Interviewer: Which surface does this antibody Fv cover on its target, an ADF-H domain-containing protein from Pyronemataceae?

The target is MSSSGVTLPLSQEALEALSLMRAGGFVNLVQLAINMEKETIELAGASTSAIRDFTHVIADDSPRFSFFVFKRELPDVPVFIYTCPPDSKIKEKMLYASCRASVVAQVEQECGLRISRKLEATNPEEIGEAQLIEELHPKKIEKVSFARPKRPGRR

The starting Fv is VH: QVQLQQPGAELVKPGASVKLSCKASGYTNTVYFSNWVKQRPGQGLEWIGNILLKTGNTNYNERFKSKATLTVDTSSSTAYMQLSSLTSDDSAVYYCARLPLSDLYLDYWGQGTLVTVSA VL: EIVMTQAAPSVPVTPGESVSISCRSSKSLLYSEEYNLLYWFLQRPGQSPQLLIYRASNRFSGVPDRFSGSGSGTAFTLRISRVEAEDVGVYYCLQQSELPFTFGAGTKLELK

Predicted structure:
């Protein structure tokens, strides 16, 4: 995936939170937001959250770039989640959409996270565990349970 | 040099609430979790929860969710823990400790606040 | 919730001896085949806990090299070579692999 559109810098604290996720700390959800005035991508949240709690943790009135890792599942599966509520301001929607590819590229390059899947939703309540599992298991023959890593990943 | 400043003692009555503070000095970065730990006299350490100073995100030990409420004042680098509906079981020393996001360790600890719940 | 077990409540020691303090976890603390999220603290009498070892085997800044940590997965050891009088106190292990964070019950190091 290549960067196109707009690239805004990640703040140092955003990089630190994402690095904490990679290093195996307790944080499994990091939220980033664009500071429209400074034109930087800043840390908006860091927590240990279950998917069922996303409606309470991820903002539902403004866009967010979220990075989520299944911490107690093997292998760990880093996921990018872009939420863009329909009532968001048009300038915000456009800027987040323009930055989406570059923010993932920056995170992979600067923090060493390898994003397995990229998801998009209008509201955090649309993100369910069953939906996320379906997005993480590309169709194979009928059924493939989560197993120890065999592919595609190499470490 | 980082210091976490806590008041030395609080004497409170059963049923009341108390709000404990933990003020960081010598370091103005707010990108860390303030962690709270309980130690009853002569006993071990028990993690209560933490709060990210910059954003106010909280994580609680389920055993303390109805007892403790964590808040922050980011501009003064101060974390707070309110303990409610106090009983004698809440008499303990309460420590705060810093967990920076850049590393996964509790590097600085406050001196602790001795809370005594007495009629 | 991960249970941390320090089987010995106390360990007597003569100054100059070496000692080992054990800690076991009810679940593996190994993350990504690389990091053990296990930490050791010393609480001297009347003081706050202080960090000694992070991620099982790394000495924190300013900690003397007579302290070392080892182990992986579910079994961990803190070794103190050439024990000094200032080393007396209670040693706690802590896991940070999952919430809630949990401590062992502590092992008291006492001079004989």
């Amino acid at each position: 995936m290549s960067s196109s559109g707009v690239t805004l810098p990640l703040s140092q604290e955003a990089l630190e939170a994402l690095s904490l996720m990679r290093a195996g700390g307790f944080v499994n959800l990091v939220q980033l937001a664009i500071n429209m005035e400074k034109e930087t991508i800043e840390l908006a949240g860091a927590s240990t959250s279950a998917i069922r709690d996303f409606t309470h943790v991820i903002a539902d009135d403004s866009p967010r770039f979220s990075f989520f890792v299944f911490k107690r599942e093997l292998p760990d599966v880093p996921v990018f989640i872009y939420t863009c509520p329909p009532d968001s301001k048009i300038k915000e929607k456009m800027l987040y959409a323009s930055c989406r590819a570059s923010v993932v590229a920056q995170v992979e390059q600067e923090c060493g996270l390898r994003i397995s899947r990229k998801l998009e939703a209008t509201n955090p309540e649309e993100i369910g565990e069953a939906q996320l599992i379906e997005e993480l298991h590309p169709k194979k023959i009928e059924k493939v349970s989560f197993a120890r890593p065999k592919r595609p990943g190499r470490r | 040099q980082v210091q976490l400043q806590q008041p030395g003692a609080e004497l409170v009555k059963p049923g009341a609430s108390v709000k404990l503070s933990c003020k960081a000095s010598g370091y103005t970065n707010t990108v860390y979790f303030s962690n709270w730990v309980k130690q009853r006299p002569g006993q071990g350490l028990e993690w209560i929860g933490n709060i990210l100073l910059k954003t106010g995100n909280t994580n609680y030990n389920e055993r303390f969710k109805s007892k403790a409420t964590l808040t922050v004042d980011t501009s003064s680098s101060t974390a707070y823990m309110q303990l409610s509906s106090l009983t004698s079981d809440d008499s303990a020393v309460y420590y705060c400790a810093r967990l920076p996001l850049s590393d996964l360790y509790l590097d600085y600890w406050g001196q602790g606040t001795l809370v005594t719940v007495s009629a | 919730e991960i249970v941390m077990t320090q089987a010995a409540p106390s360990v007597p020691v003569t100054p100059g001896e070496s000692v080992s303090i054990s800690c076991r976890s009810s679940k593996s603390l190994l993350y990504s085949e690389e990091y053990n999220l296990l930490y050791w603290f010393l609480q001297r009498p009347g003081q706050s806990p202080q960090l000694l070892i992070y991620r099982a085997s790394n000495r924190f800044s300013g900690v003397p090299d007579r302290f070392s940590g080892s182990g992986s997965g579910t079994a961990f050891t803190l070794r103190i070579s050439r024990v000094e009088a200032e080393d007396v106190g209670v040693y706690y292990c802590l896991q940070q692999s999952e919430l809630p964070f949990t401590f062992g019950a502590g092992t008291k190091l006492e001079l004989k």

Designer: It covers a helix carrying E13 through A23, the following loop around F26, and a strand from L43 to S47 that leads to T48. H: and L: mark the binder's heavy and light chains, each numbered sequentially; unprefixed residues are the target's. All structures and outcomes here are computed, not measured.

Interviewer: With H:L52->Q, H:L101->V and L:Y31->F, does the binder become less sticky?

Designer: Yes, far less, by prediction, than the template, our best design so far. Originally H:L52 touches A46, H:L101 lies against the helix, and L:Y31 hydrogen-bonds to D76. Phenylalanine lacks that hydroxyl, but this candidate has no reliable pose, so the cause stays open.

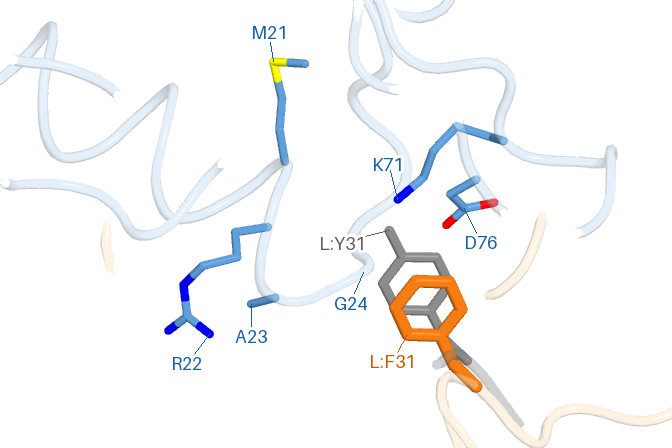
L:Y31->F overlaid on the earlier pose near A23, G24 and D76, with the old side chain gray, the new orange and target residues blue. The close-ups each come from a single predicted structure, whose polar contacts are dashed; some don't hold up in repeat predictions, and the text doesn't count them.

Interviewer: Is binding preserved, improved or reduced following L:L99->E?

Designer: Sharply reduced, the prediction says. This CDR-L3 leucine rests on F26 and T48. No trustworthy pose emerges for glutamate, though a charge beside an aromatic ring could be costly to bury.

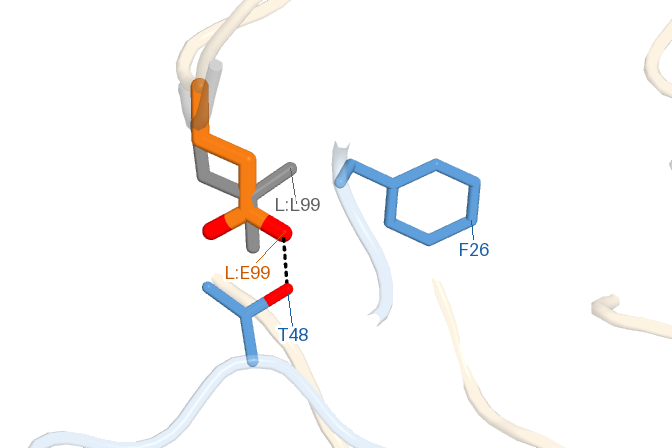
L:L99->E beside F26 and T48.

Interviewer: Do H:N57->L, H:L101->I and L:F101->P give better affinity?

Designer: No, much poorer predicted affinity. Leucine's side chain cannot replace H:N57's hydrogen bond to the A46 backbone, isoleucine reshapes a helix contact, and proline removes a ring that meets F26. The pose is too uncertain to apportion blame.

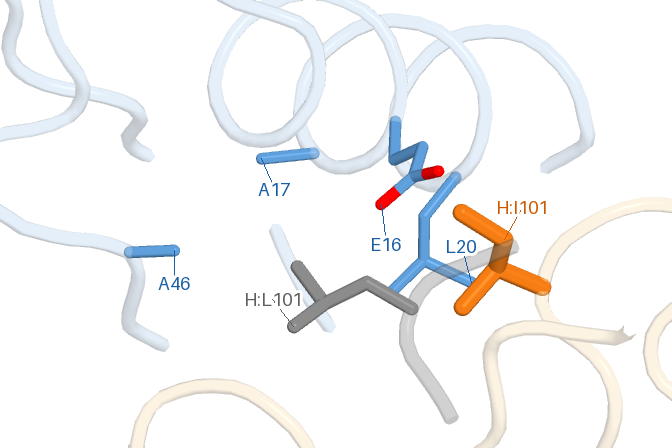
H:L101->I near E16, A17 and L20.

Interviewer: If built, would a candidate with H:L52->I, L:Y35->L and L:L99->Q beat the template?

Designer: Probably not; it would fall far short. H:I52 still touches A46 and L:L35 still touches A23. L:Q99 hydrogen-bonds to T48 but leaves F26, while the H:F33 contact with V27 and L:Y31's packing against D76 disappear. The new bond apparently cannot compensate.

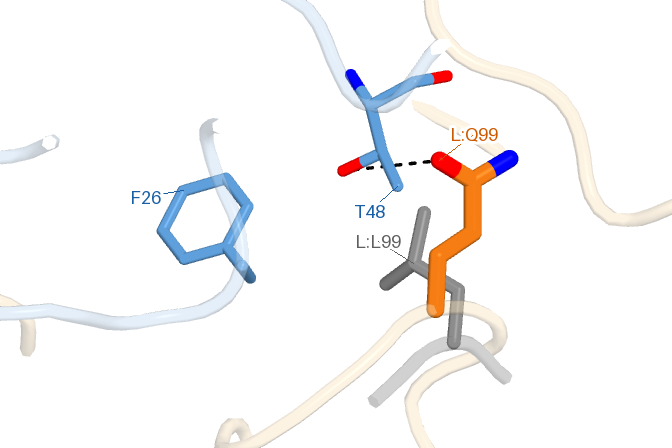
L:L99->Q with F26 and T48.

Interviewer: Does H:N57->L alone make it less sticky?

Designer: Yes, much less in the model. This CDR-H2 position trades its A46 backbone hydrogen bond for nonpolar contact with G45, A46 and V57, and other contacts with V27, A46 and E16 lapse. The strand's backbone seems to need a polar partner here.

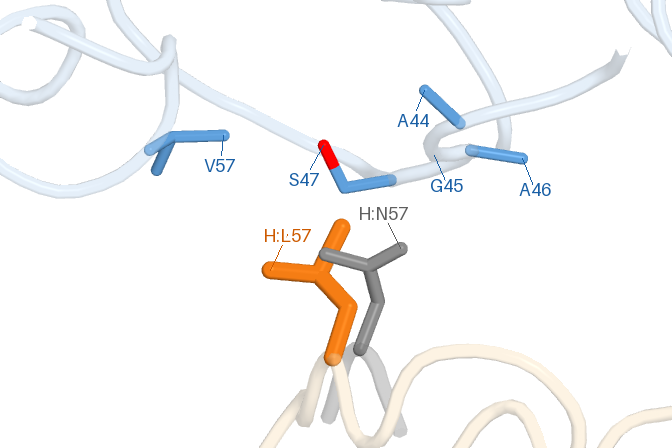
H:N57->L near G45, A46 and V57.

Interviewer: What happens to binding with H:N57->S?

Designer: It is predicted to improve greatly, making this the template. Serine keeps the A46 backbone bond with a shorter side chain. H:T55 gains L43 and H:N59 gains S47, although H:L52 leaves A46 and L:Y31 stops packing against D76. I infer that a small polar residue lets CDR-H2 settle better along the strand.

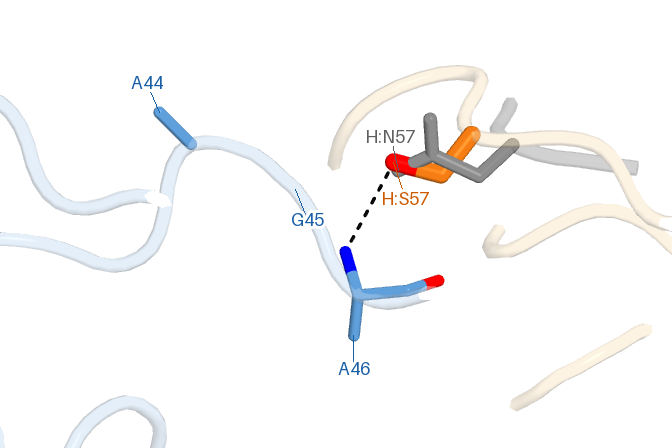
H:N57->S beside A44, G45 and A46.

Interviewer: Does L:L37->H raise affinity over that template?

Designer: No, computed affinity is about equal, so leucine stays. It only grazes G24 from CDR-L1, whereas histidine hydrogen-bonds to the A23 backbone. Burying a polar group may cost about what that bond earns.

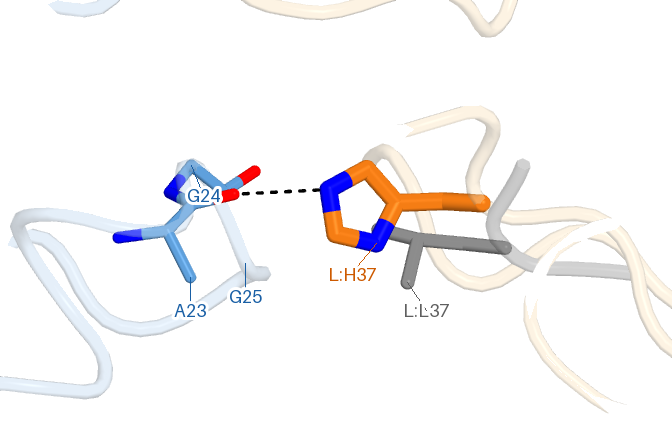
L:L37->H near A23, G24 and G25.

Interviewer: Would H:V31->R, H:T55->R and H:L101->F together outdo the template?

Designer: Probably not; they should trail it badly. The originals meet E13, the strand from L43 to G45, and E16 and A17, respectively. Three bulkier replacements might crowd the interface, but there is no dependable pose to confirm that.

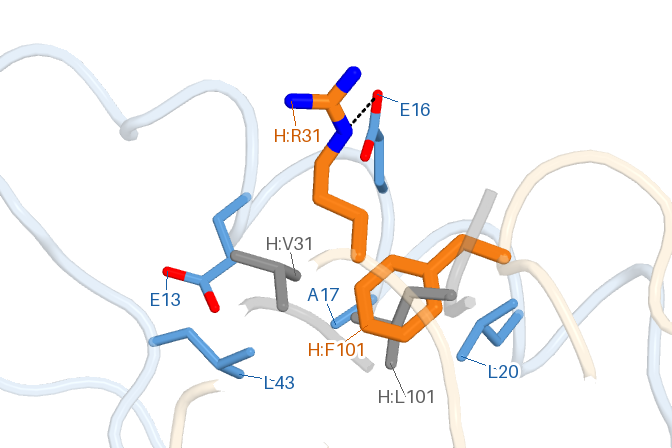
H:L101->F and H:V31->R near E13, E16, A17 and L20.

Interviewer: Is it less sticky with H:F33->L, L:S97->Y and L:E98->W?

Designer: Yes, predicted binding drops steeply. CDR-H1 loses the ring that spans F26, V27 and A46, while large aromatics enter two CDR-L3 positions that had no stable contact. Either could hurt, and the pose is unresolved.

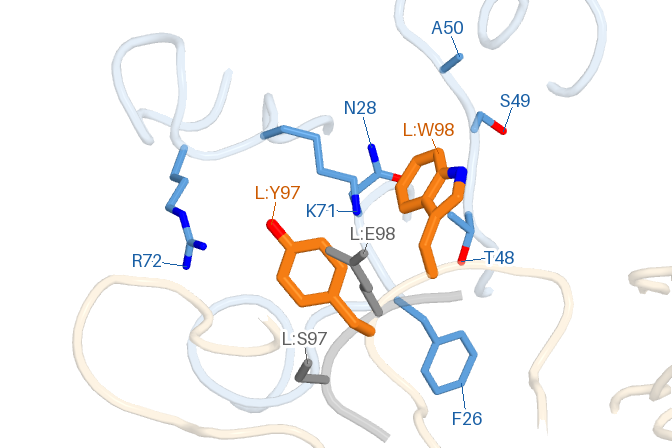
L:E98->W and L:S97->Y near F26, T48, K71 and R72.

Interviewer: How does binding respond to H:F33->H, L:Y31->E and L:S32->R?

Designer: It is heavily reduced in the prediction. L:E31 forms a salt bridge with K71. L:R32, replacing a serine that skims R22, pairs with D76 and bonds to the M21 and R22 backbone. H:H33 keeps F26 and bonds to the A46 backbone, but no longer packs against V27 or A46; packing on E13 and L43 also thins. The added polar contacts may not repay the lost packing.

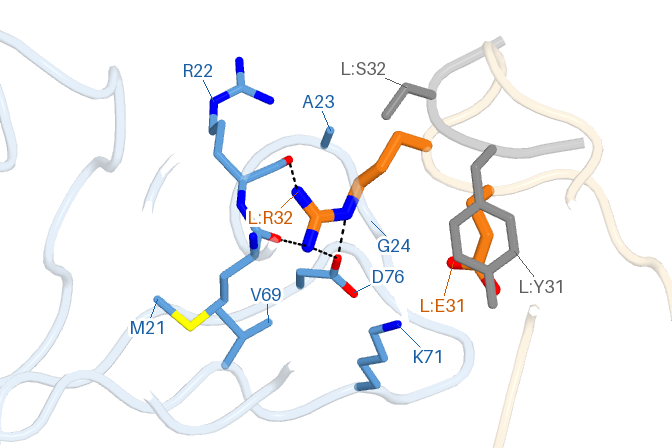
L:S32->R and L:Y31->E among M21, R22, K71 and D76.

Interviewer: Do H:K54->L, H:L104->G and L:L99->A yield better affinity?

Designer: Yes, better predicted affinity, and all three enter the template. H:L54 gives up lysine's salt bridge with E13 but lies against both E13 and L43. H:G104 lets go of L20, and L:A99 keeps T48 but not F26. The pose shifts, bringing H:V31 onto E16 and A17. Less bulk may permit that reseating, though no single change can claim the gain.

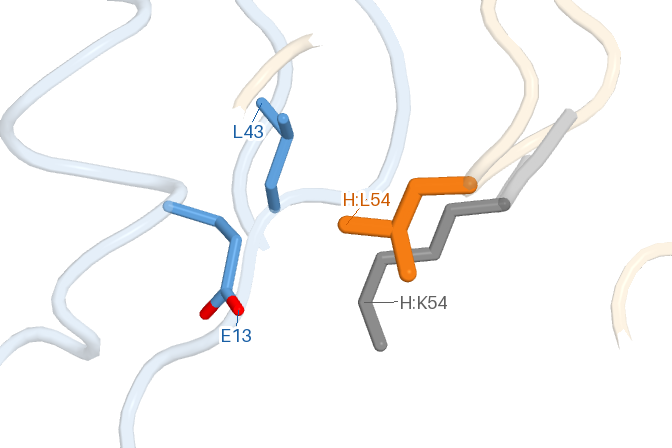
H:K54->L beside E13 and L43.

Interviewer: Would a version with H:F33->Y, H:S102->F and L:F101->Y come out ahead?

Designer: Probably not; expect it far behind. Both phenylalanines flanking F26 acquire hydroxyls, and a serine that just brushes L20 and the loop becomes a large ring. Crowding is plausible, but no convincing pose is found.

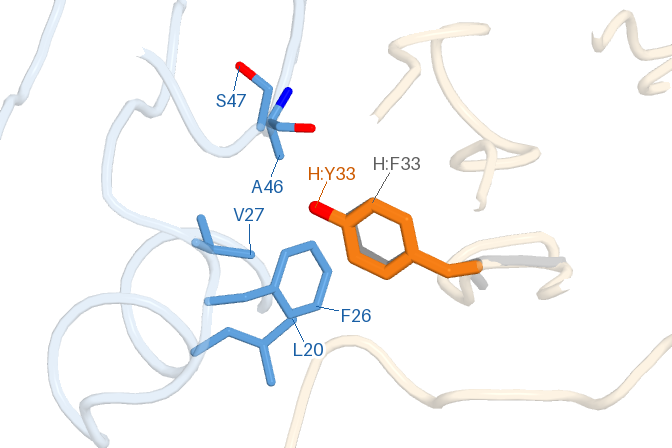
H:F33->Y overlaid on the earlier pose near F26, V27 and A46.

Interviewer: Do H:N29->G, H:N59->D and L:S97->R cost any stickiness?

Designer: Yes, a great deal, as modelled. H:G29 loses a faint helix contact. H:D59 still bonds to T48, but gives up asparagine's bond to its backbone and the packing on F26 and S47. L:R97, where serine made little contact, pairs with D76 yet sits near the like-charged K71. The H:S57 bond to A46 also goes, suggesting a loosened hold on the strand.

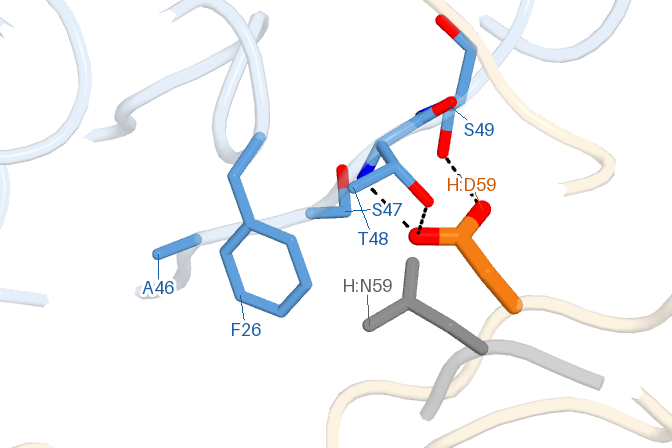
H:N59->D near F26, S47 and T48.

Interviewer: Is binding preserved, improved or reduced with H:V31->A, L:S32->N and L:L37->H?

Designer: Improved, by prediction, so this becomes the template. H:A31 largely withdraws from the helix, and position L:32 has no lasting contact either way. L:H37 bonds to the A23 backbone, as L:Y35 had, and rests on G24 and G25. In the shifted pose H:L99 regains F26, and H:L101 moves from L20 to E16 and A17. Histidine alone was neutral in an earlier template, so its benefit, if any, may depend on its surroundings.

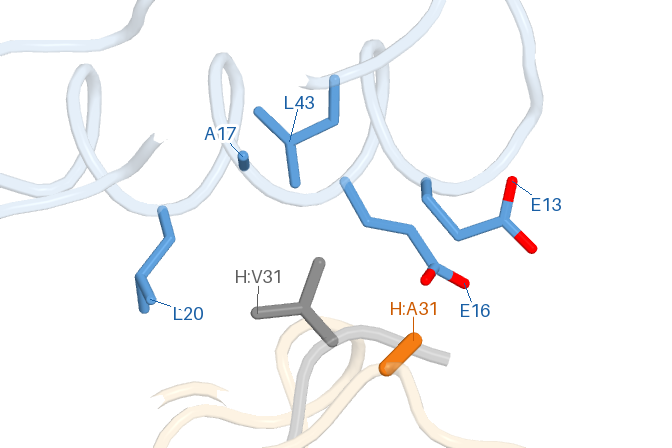
H:V31->A facing E13, E16, A17 and L20.

Interviewer: Does H:T30->L improve on the template's affinity?

Designer: No, predicted affinity is about the same, and threonine stays. Neither residue at this CDR-H1 position engages the target consistently, so the extra hydrocarbon seemingly has nothing to cover.

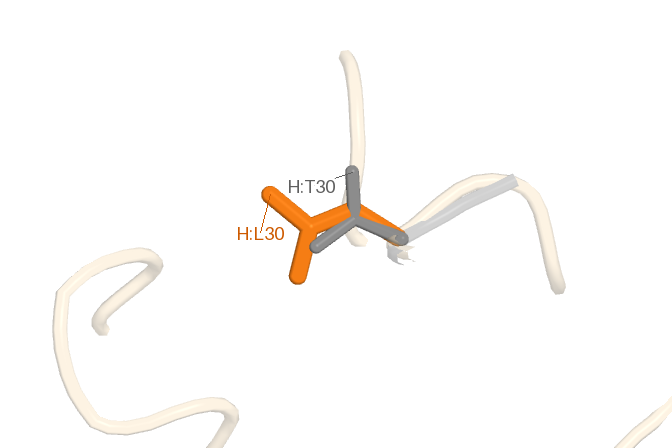
H:T30->L, with no target residue close enough to draw.

Interviewer: If H:S102->K were built, would it win?

Designer: Probably not; they'd be even, so the template stands. Both residues touch E16 from CDR-H3. Lysine offers an opposite charge, but no salt bridge appears.

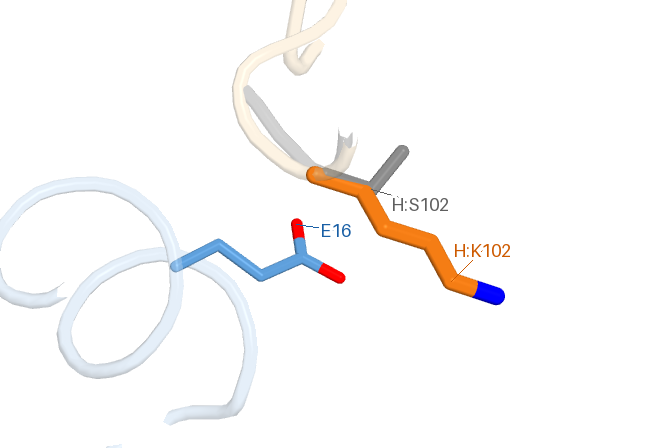
H:S102->K beside E16.

Interviewer: Which design is best overall?

Designer: The one carrying H:V31->A, H:K54->L, H:N57->S, H:L104->G, L:S32->N, L:L37->H and L:L99->A. It is predicted to bind far better than the start, with a confidently modelled interface.

Its sequence is VH: QVQLQQPGAELVKPGASVKLSCKASGYTNTAYFSNWVKQRPGQGLEWIGNILLLTGSTNYNERFKSKATLTVDTSSSTAYMQLSSLTSDDSAVYYCARLPLSDGYLDYWGQGTLVTVSA VL: EIVMTQAAPSVPVTPGESVSISCRSSKSLLYNEEYNHLYWFLQRPGQSPQLLIYRASNRFSGVPDRFSGSGSGTAFTLRISRVEAEDVGVYYCLQQSEAPFTFGAGTKLELK

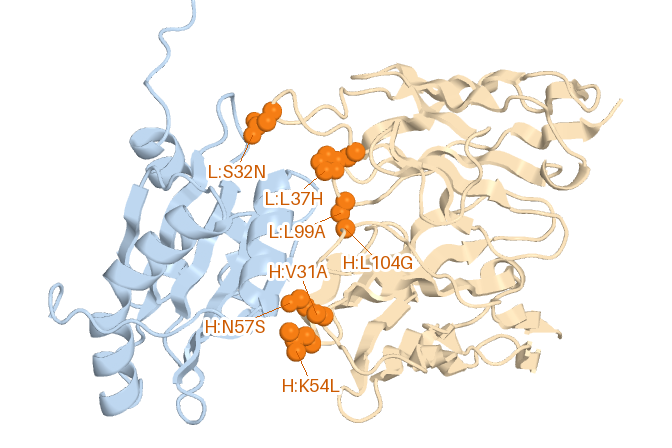
The final complex, target pale blue and binder pale orange, with side chains that differ from the start as orange spheres.

Interviewer: What does this target want from a binder?

Designer: Along the strand, the predictions favor small or moderate polar side chains that bond to backbone: H:S57 to A46, the clearest single gain, and H:N59 to T48, with H:T55 lying alongside. They favor a nonpolar cluster of H:F33, H:L99 and L:F101 around F26, and leucines at H:54 and H:101 against the helix. Near A23 and G24, the best design uses L:Y31, L:Y35 and L:H37, with L:Y31 bonding to D76 and L:E34 pairing with R22. Small residues fit at H:31, H:104 and L:99. Many of these preferences rest on grouped changes and are tentative.

The predictions argue most directly against leucine at H:57 and glutamate at L:99. Combinations that add large rings or arginines also fare poorly, even where they create salt bridges.